The target is a DUF5405 domain-containing protein from Erysipelotrichaceae.

Target sequence: MIILYKQYLIDSDGTQFILQKQVEAEKKDTKEKYIRKDNVGYYPSLETALKGCLHKILLEEVQEKTMTLKEVIEVIEKFHSSFREYLNGQ

Starting binder: SAGYSDSEIMSILMLVAARVLYGILVARGYHEEAAVIKKYADMKEEDVSEEIIEEFLRAMKDIKDSQ

Folding the sequences together gives this model.
């Protein structure tokens, strides 16, 4: 696995696909910053995991402002290109 | 990963993008644009090629640029 766009990754335990988000976190006692992976979705196939990922990205963008169609397409374009670039770089 | 080739992943990625965009276009009343995207949204994975993916990306860009 992993596909990275806006800190999202997809992993598998062999029976399902797990959508994870990398978040910057801080250790409680030392205030030291680190990267944590939060499980944010569980899916039966890669297709449903990718769809869920894109829906969550669009939902996050909509929560900040009403999106025009142009802005929606820009998000979908970036989603596609980021995963394509990840696969090519492996 | 999990038994998918890079080609299969790229095909699935295009289909997901097309199907999500199609739904948004229909929901917002962009029926002419939705009709253009429907071709890609309705494809089977095995029929998706690199040429088809490039064609889809161009169709999506054309819709964006018309806004």
């Amino acid at each position: 696995m992993i596909i990275l766009y806006k800190q999202y990754l997809i992993d598998s335990d062999g029976t399902q696909f797990i959508l994870q988000k990398q978040v910057e976190a801080e250790k409680k006692d030392t205030k030291e910053k680190y990267i944590r992976k939060d499980n944010v979705g569980y899916y039966p196939s890669l297709e449903t995991a990718l769809k869920g990922c894109l829906h969550k990205i669009l939902l996050e963008e909509v929560q900040e402002k009403t999106m025009t169609l142009k802005e929606v397409i820009e998000v979908i374009e970036k989603f596609h290109s980021s995963f394509r670039e990840y696969l090519n770089g492996q | 990963s999990a038994g998918y080739s890079d080609s299969e992943i790229m095909s699935i990625l295009m289909l997901v993008a097309a199907r999500v965009l199609y739904g948004i276009l229909v929901a917002r009343g962009y029926h002419e644009e939705a009709a253009v995207i429907k071709k890609y949204a309705d494809m089977k994975e095995e029929d998706v090629s690199e040429e088809i993916i490039e064609e889809f990306l161009r169709a999506m860009k054309d819709i964006k640029d018309s806004q």

Nothing here was measured: the structures and all effects on binding are a model's predictions.

What happens if the binder takes p.Ile12Asn, p.Ile24Met and p.Met60Tyr together? In its first helix, Ile12 rests on target Leu46 and Glu47, and Ile24 on Val72. In its third, Met60 lies against target Ile73, Ile76 and Glu77.

Prediction: The variant ranks far below the starting design, which remains the incumbent, the best so far. The model cannot place it reliably. A polar asparagine beside leucine or a bulky tyrosine against the isoleucines could disrupt packing, but no single substitution can be blamed.

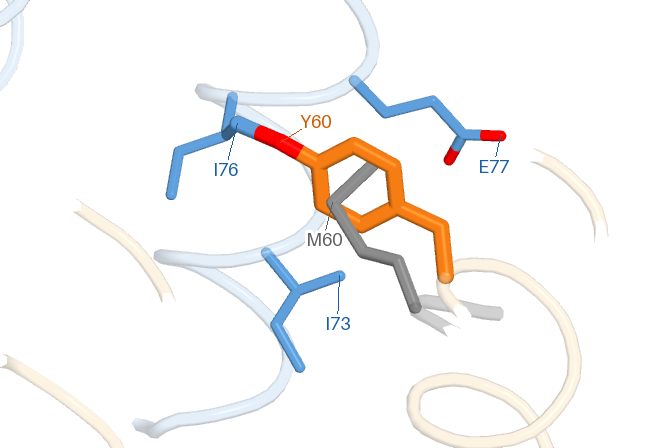
p.Met60Tyr beside target Ile73, Ile76 and Glu77, with the old side chain gray, the new one orange and target residues blue. The close-ups each come from a single predicted structure, whose polar contacts are dashed; the text counts only contacts that most of the models share.

Can a charge replace binder Leu25, a first-helix residue touching target Leu69, as in p.Leu25Arg?

Prediction: The variant underperforms severely in silico, with no dependable binding arrangement, and is dropped. This nonpolar patch probably cannot compensate arginine for shedding its surrounding water.

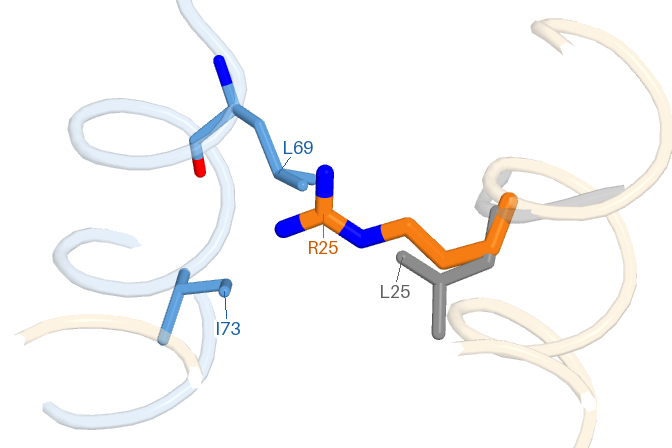
p.Leu25Arg laid onto the incumbent's pose, with target Leu69 and Ile73.

What about p.Met10Glu, p.Arg19Tyr and p.Leu25Ala, all in the first helix? Met10 touches target Arg84 and Leu87, Arg19 forms a salt bridge with Glu47, and Leu25 meets Leu69.

Prediction: The ranking is about level, so the incumbent stays. Glu10 pairs with target Arg84, Tyr19 leans on Lys51, and Ala25 still reaches Leu69. One salt bridge may offset the loss of another, though contacts also shift elsewhere.

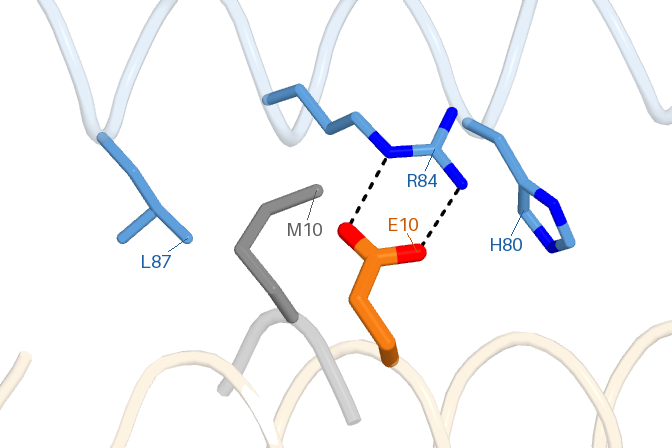
p.Met10Glu with target His80, Arg84 and Leu87.

Does reversing a third-helix charge with p.Lys64Glu matter? Lys64 lies along target Lys70, Ile73 and Glu77, forming a salt bridge with the last.

Prediction: It makes little difference and is not kept. Glu64 retains contact with target Lys70 and Ile73 but sits near the like charges of Glu74 and Glu77. The original bridge apparently contributes little.

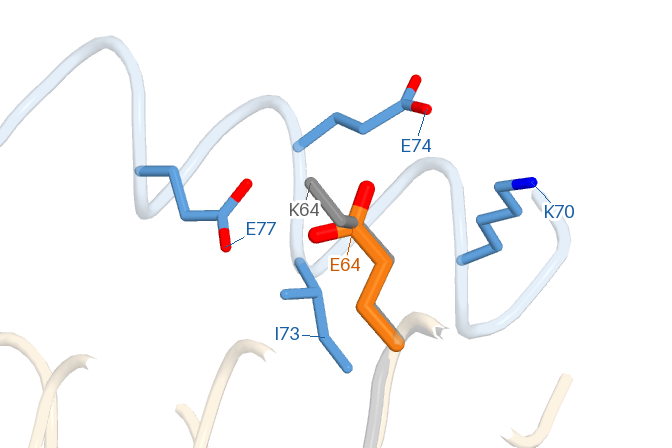
p.Lys64Glu with target Lys70, Ile73, Glu74 and Glu77.

How does p.Ile9Met fare, at a first-helix position where isoleucine touches target Leu87?

Prediction: This variant ranks higher and becomes the incumbent. Met9 keeps target Leu87 and also reaches Leu46 and Phe83. Its longer, flexible chain probably fills this hydrophobic space better than branched isoleucine does.

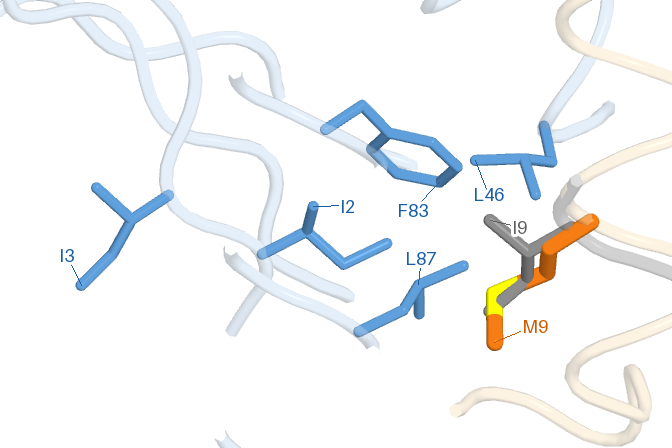
p.Ile9Met with target Ile2, Ile3, Leu46, Phe83 and Leu87.

Suppose the first helix takes p.Arg19Phe, p.Val20Leu and p.Leu25Phe. What follows when these replace Arg19's bridge to target Glu47, Val20's packing against Leu54 and His55, and Leu25's against Leu69?

Prediction: The combination ranks lower and is discarded. Phe19 meets target Lys51, Leu20 keeps only Leu54, and Phe25 adds Ile73. Among other shifts, binder Ile24 loses target Val72. The added bulk may unsettle the helix's seating, but the individual effects cannot be separated.

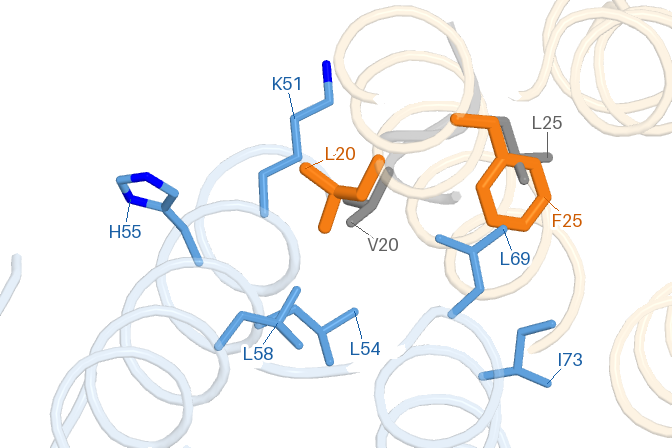
p.Val20Leu and p.Leu25Phe with target Lys51, Leu54, His55, Leu58, Leu69 and Ile73.

What comes of p.Ala2Val, p.Leu21Trp and p.Arg28Asn? Ala2, in the opening loop, touches target Phe17. In the first helix, Leu21 meets target Ile76, and Arg28 hydrogen-bonds to the backbone of Met67.

Prediction: The variant roughly ties with the incumbent, which stands. Val2 adds target Ile2, and Trp21 spreads across Leu69, Val72, Ile73 and Ile76, while Asn28 finds no lasting partner. Gains and losses may cancel; broader contact does not guarantee a higher rank.

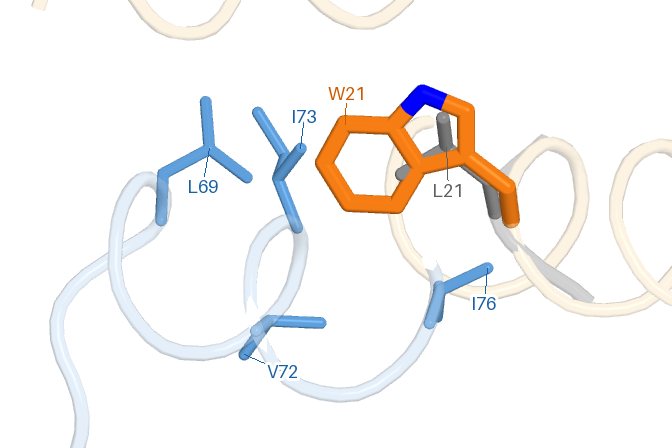
p.Leu21Trp with target Leu69, Val72, Ile73 and Ile76.

How does the opening loop respond to p.Tyr4Leu? Tyr4 packs against target Phe17 and Leu46 and hydrogen-bonds to the latter's backbone.

Prediction: The rank hardly moves, and Tyr4 stays. Leu4 touches only target Leu46, suggesting that the ring and its hydrogen bond are dispensable.

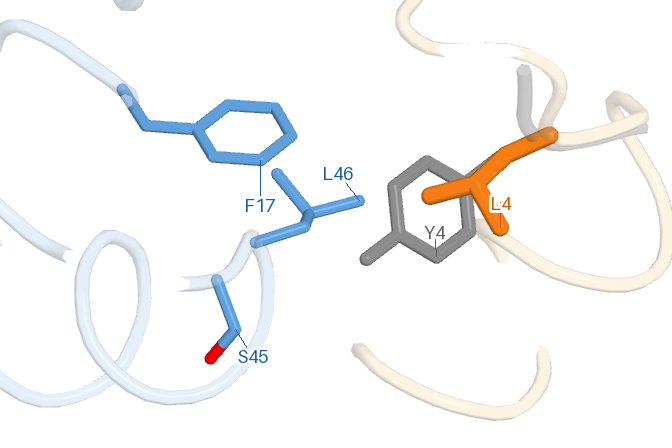
p.Tyr4Leu with target Phe17, Ser45 and Leu46.

Where do p.Ala2Phe, p.Ala17Glu and p.Lys64Arg lead? Loop residue Ala2 touches target Phe17, first-helix Ala17 only grazes Leu54 and Ile76, and third-helix Lys64 lies along Lys70 and Ile73 while bridging to Glu77.

Prediction: Together they outperform the incumbent in silico, and all are carried forward. Phe2 covers target strand residues Ile2, Ile10, Asp11, Ser12 and Phe17. Glu17 packs against target Ile76 and His80 and hydrogen-bonds to the histidine, while Arg64 keeps lysine's partners. Elsewhere, binder Glu50 gains a bridge to target Arg84, and Tyr4 leaves Phe17. The ring's reach and the new polar contacts are plausible causes, though none is isolated.

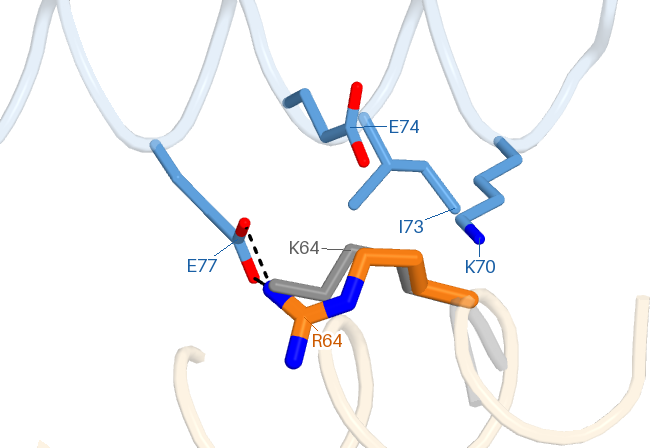
p.Lys64Arg with target Lys70, Ile73, Glu74 and Glu77.

Does p.Val20Ile, adding a carbon where the first helix meets target Leu54 and His55, alter the ranking?

Prediction: Not appreciably, so valine remains. Ile20 keeps target Leu54 and exchanges His55 for Lys51, apparently an even trade.

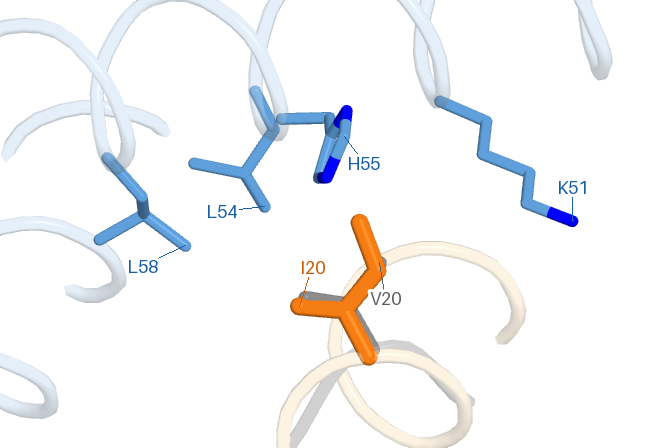
p.Val20Ile with target Lys51, Leu54, His55 and Leu58.

What if p.Glu54Gln removes a third-helix charge that only brushes target Arg84?

Prediction: The variant ranks alongside the incumbent and is set aside. Gln54 is just as marginal a partner for target Arg84, so the charge probably matters little.

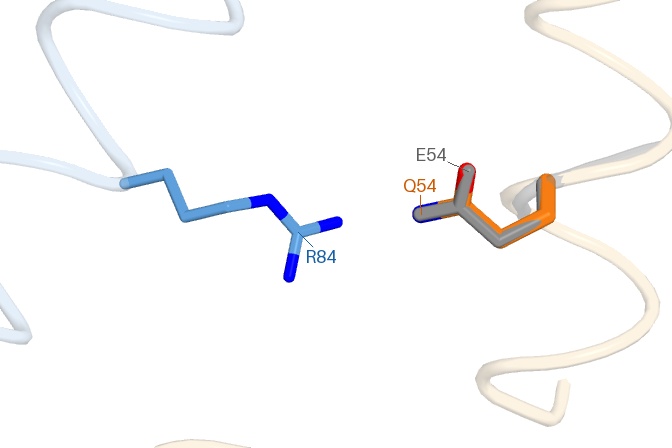
p.Glu54Gln with target Arg84.

How does a more flexible chain, p.Leu25Met, compare with first-helix Leu25 against target Leu69?

Prediction: The two are about even, and leucine stays. Met25 makes the same contact, consistent with a site that accepts several aliphatic shapes.

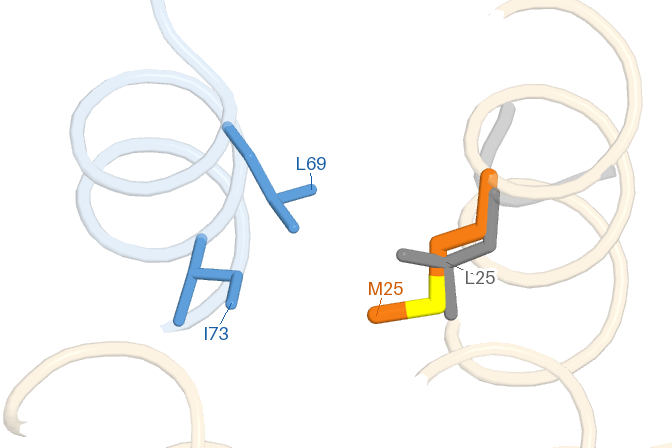
p.Leu25Met with target Leu69 and Ile73.

What does trimming the first helix with p.Leu13Ala and p.Leu25Val do? Leu13 sits against target Phe79, His80 and Phe83, and Leu25 against Leu69.

Prediction: Performance in silico is much the same, leaving the incumbent in place. Ala13 keeps only target Phe83, and Val25 still meets Leu69. Binder Glu17 now reaches target Phe79, and Ile63 reaches Leu69, so neighbors may compensate for the lost bulk.

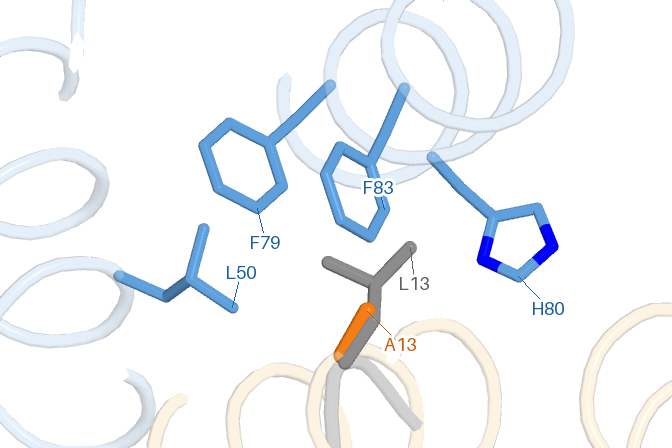
p.Leu13Ala with target Leu50, Phe79, His80 and Phe83.

And p.Arg58Gln, at a third-helix position with no persistent target contact?

Prediction: The ranking holds steady, and arginine is retained. Gln58 also stays clear of the target, which likely explains the indifference.

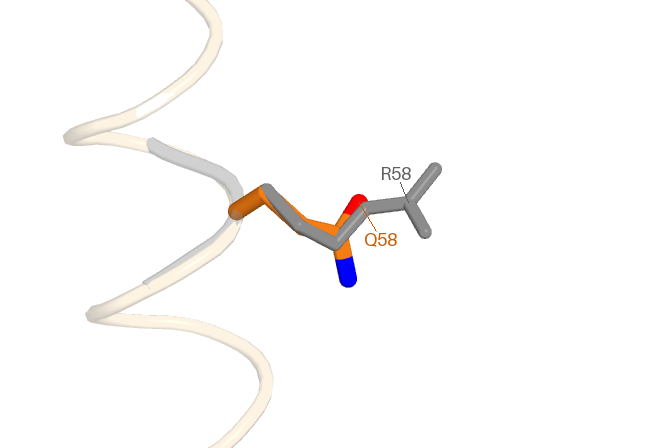
p.Arg58Gln, with no target residue near enough to draw.

What does an imidazole ring do in the third helix, where p.Glu54His replaces the glutamate skimming target Arg84?

Prediction: The variant neither rises nor falls noticeably and is not adopted. His54 has no stable target partner, and binder Met9 slips off target Leu87. Position 54 again looks peripheral.

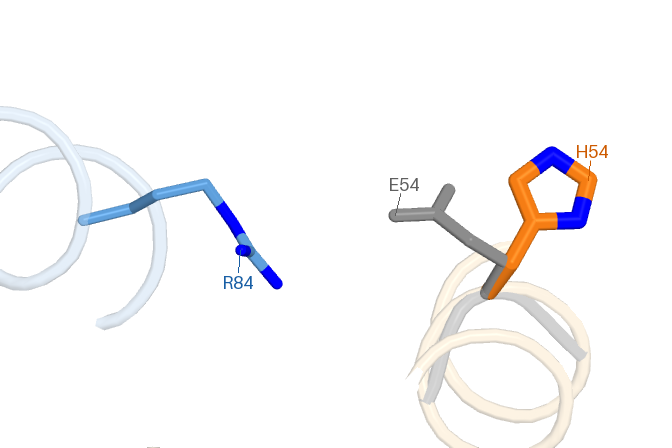
p.Glu54His with target Arg84.

How do p.Arg28Met and p.Glu54Gln fare as a pair? First-helix Arg28 hydrogen-bonds to the backbone of target Met67, and third-helix Glu54 scarcely reaches Arg84.

Prediction: The pair ranks higher and takes over as the incumbent. Met28 packs against target Leu69, while Gln54 stays marginal. Binder Glu17 adds a hydrogen bond to target His80's backbone, Ile63 gains Leu69, and Leu21 loses Ile73. Since p.Glu54Gln alone changed little, p.Arg28Met is the likelier cause, perhaps because a nonpolar chain suits the Leu69 patch, although the two could act jointly.

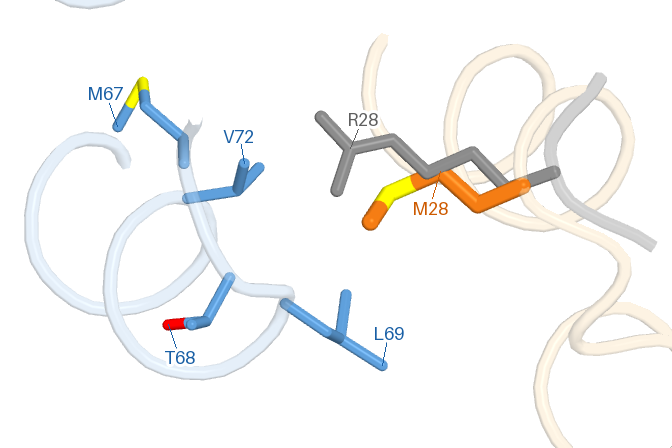
p.Arg28Met with target Met67, Thr68, Leu69 and Val72.

This incumbent is the best design overall, ranking far above the start with a confidently modelled interface. It carries p.Ala2Phe, p.Ile9Met, p.Ala17Glu, p.Arg28Met, p.Glu54Gln and p.Lys64Arg.

Final binder: SFGYSDSEMMSILMLVEARVLYGILVAMGYHEEAAVIKKYADMKEEDVSEEIIQEFLRAMKDIRDSQ

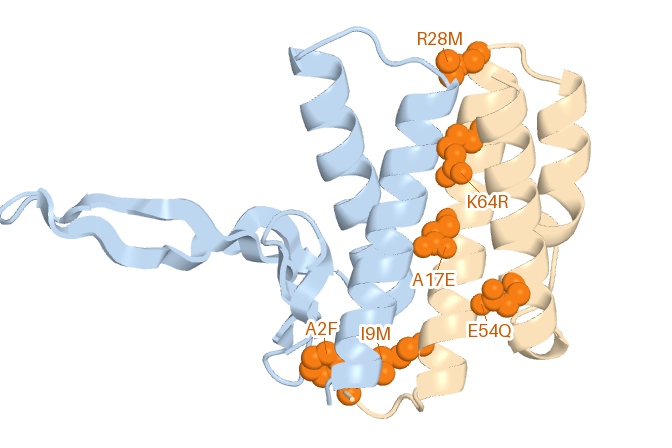
The final complex, with the target pale blue, the binder pale orange and side chains that differ from the start as orange spheres.

What, then, does this target want? The predictions favor nonpolar side chains along its helices. The clearest case is flexible Met9 in the binder, reaching target Leu46, Phe83 and Leu87. Binder Leu25 and Met28 cover target Leu69, Val20 meets Leu54, and Leu21, Ile24 and Met60 cover Val72, Ile73 and Ile76 between them. With less certainty, because they arrived together with Arg64, the predictions favor an aromatic ring at binder position 2 against the target's strands and a hydrogen-bonding glutamate at 17 beside target His80.

Binder positions 4, 54, 58 and 64 tolerate the substitutions tried, and position 25 accepts aliphatic residues of several sizes. The predictions argue most clearly against arginine at 25. They also disfavor Asn12 with Met24 and Tyr60, and Phe19 with Leu20 and Phe25, though only as combinations.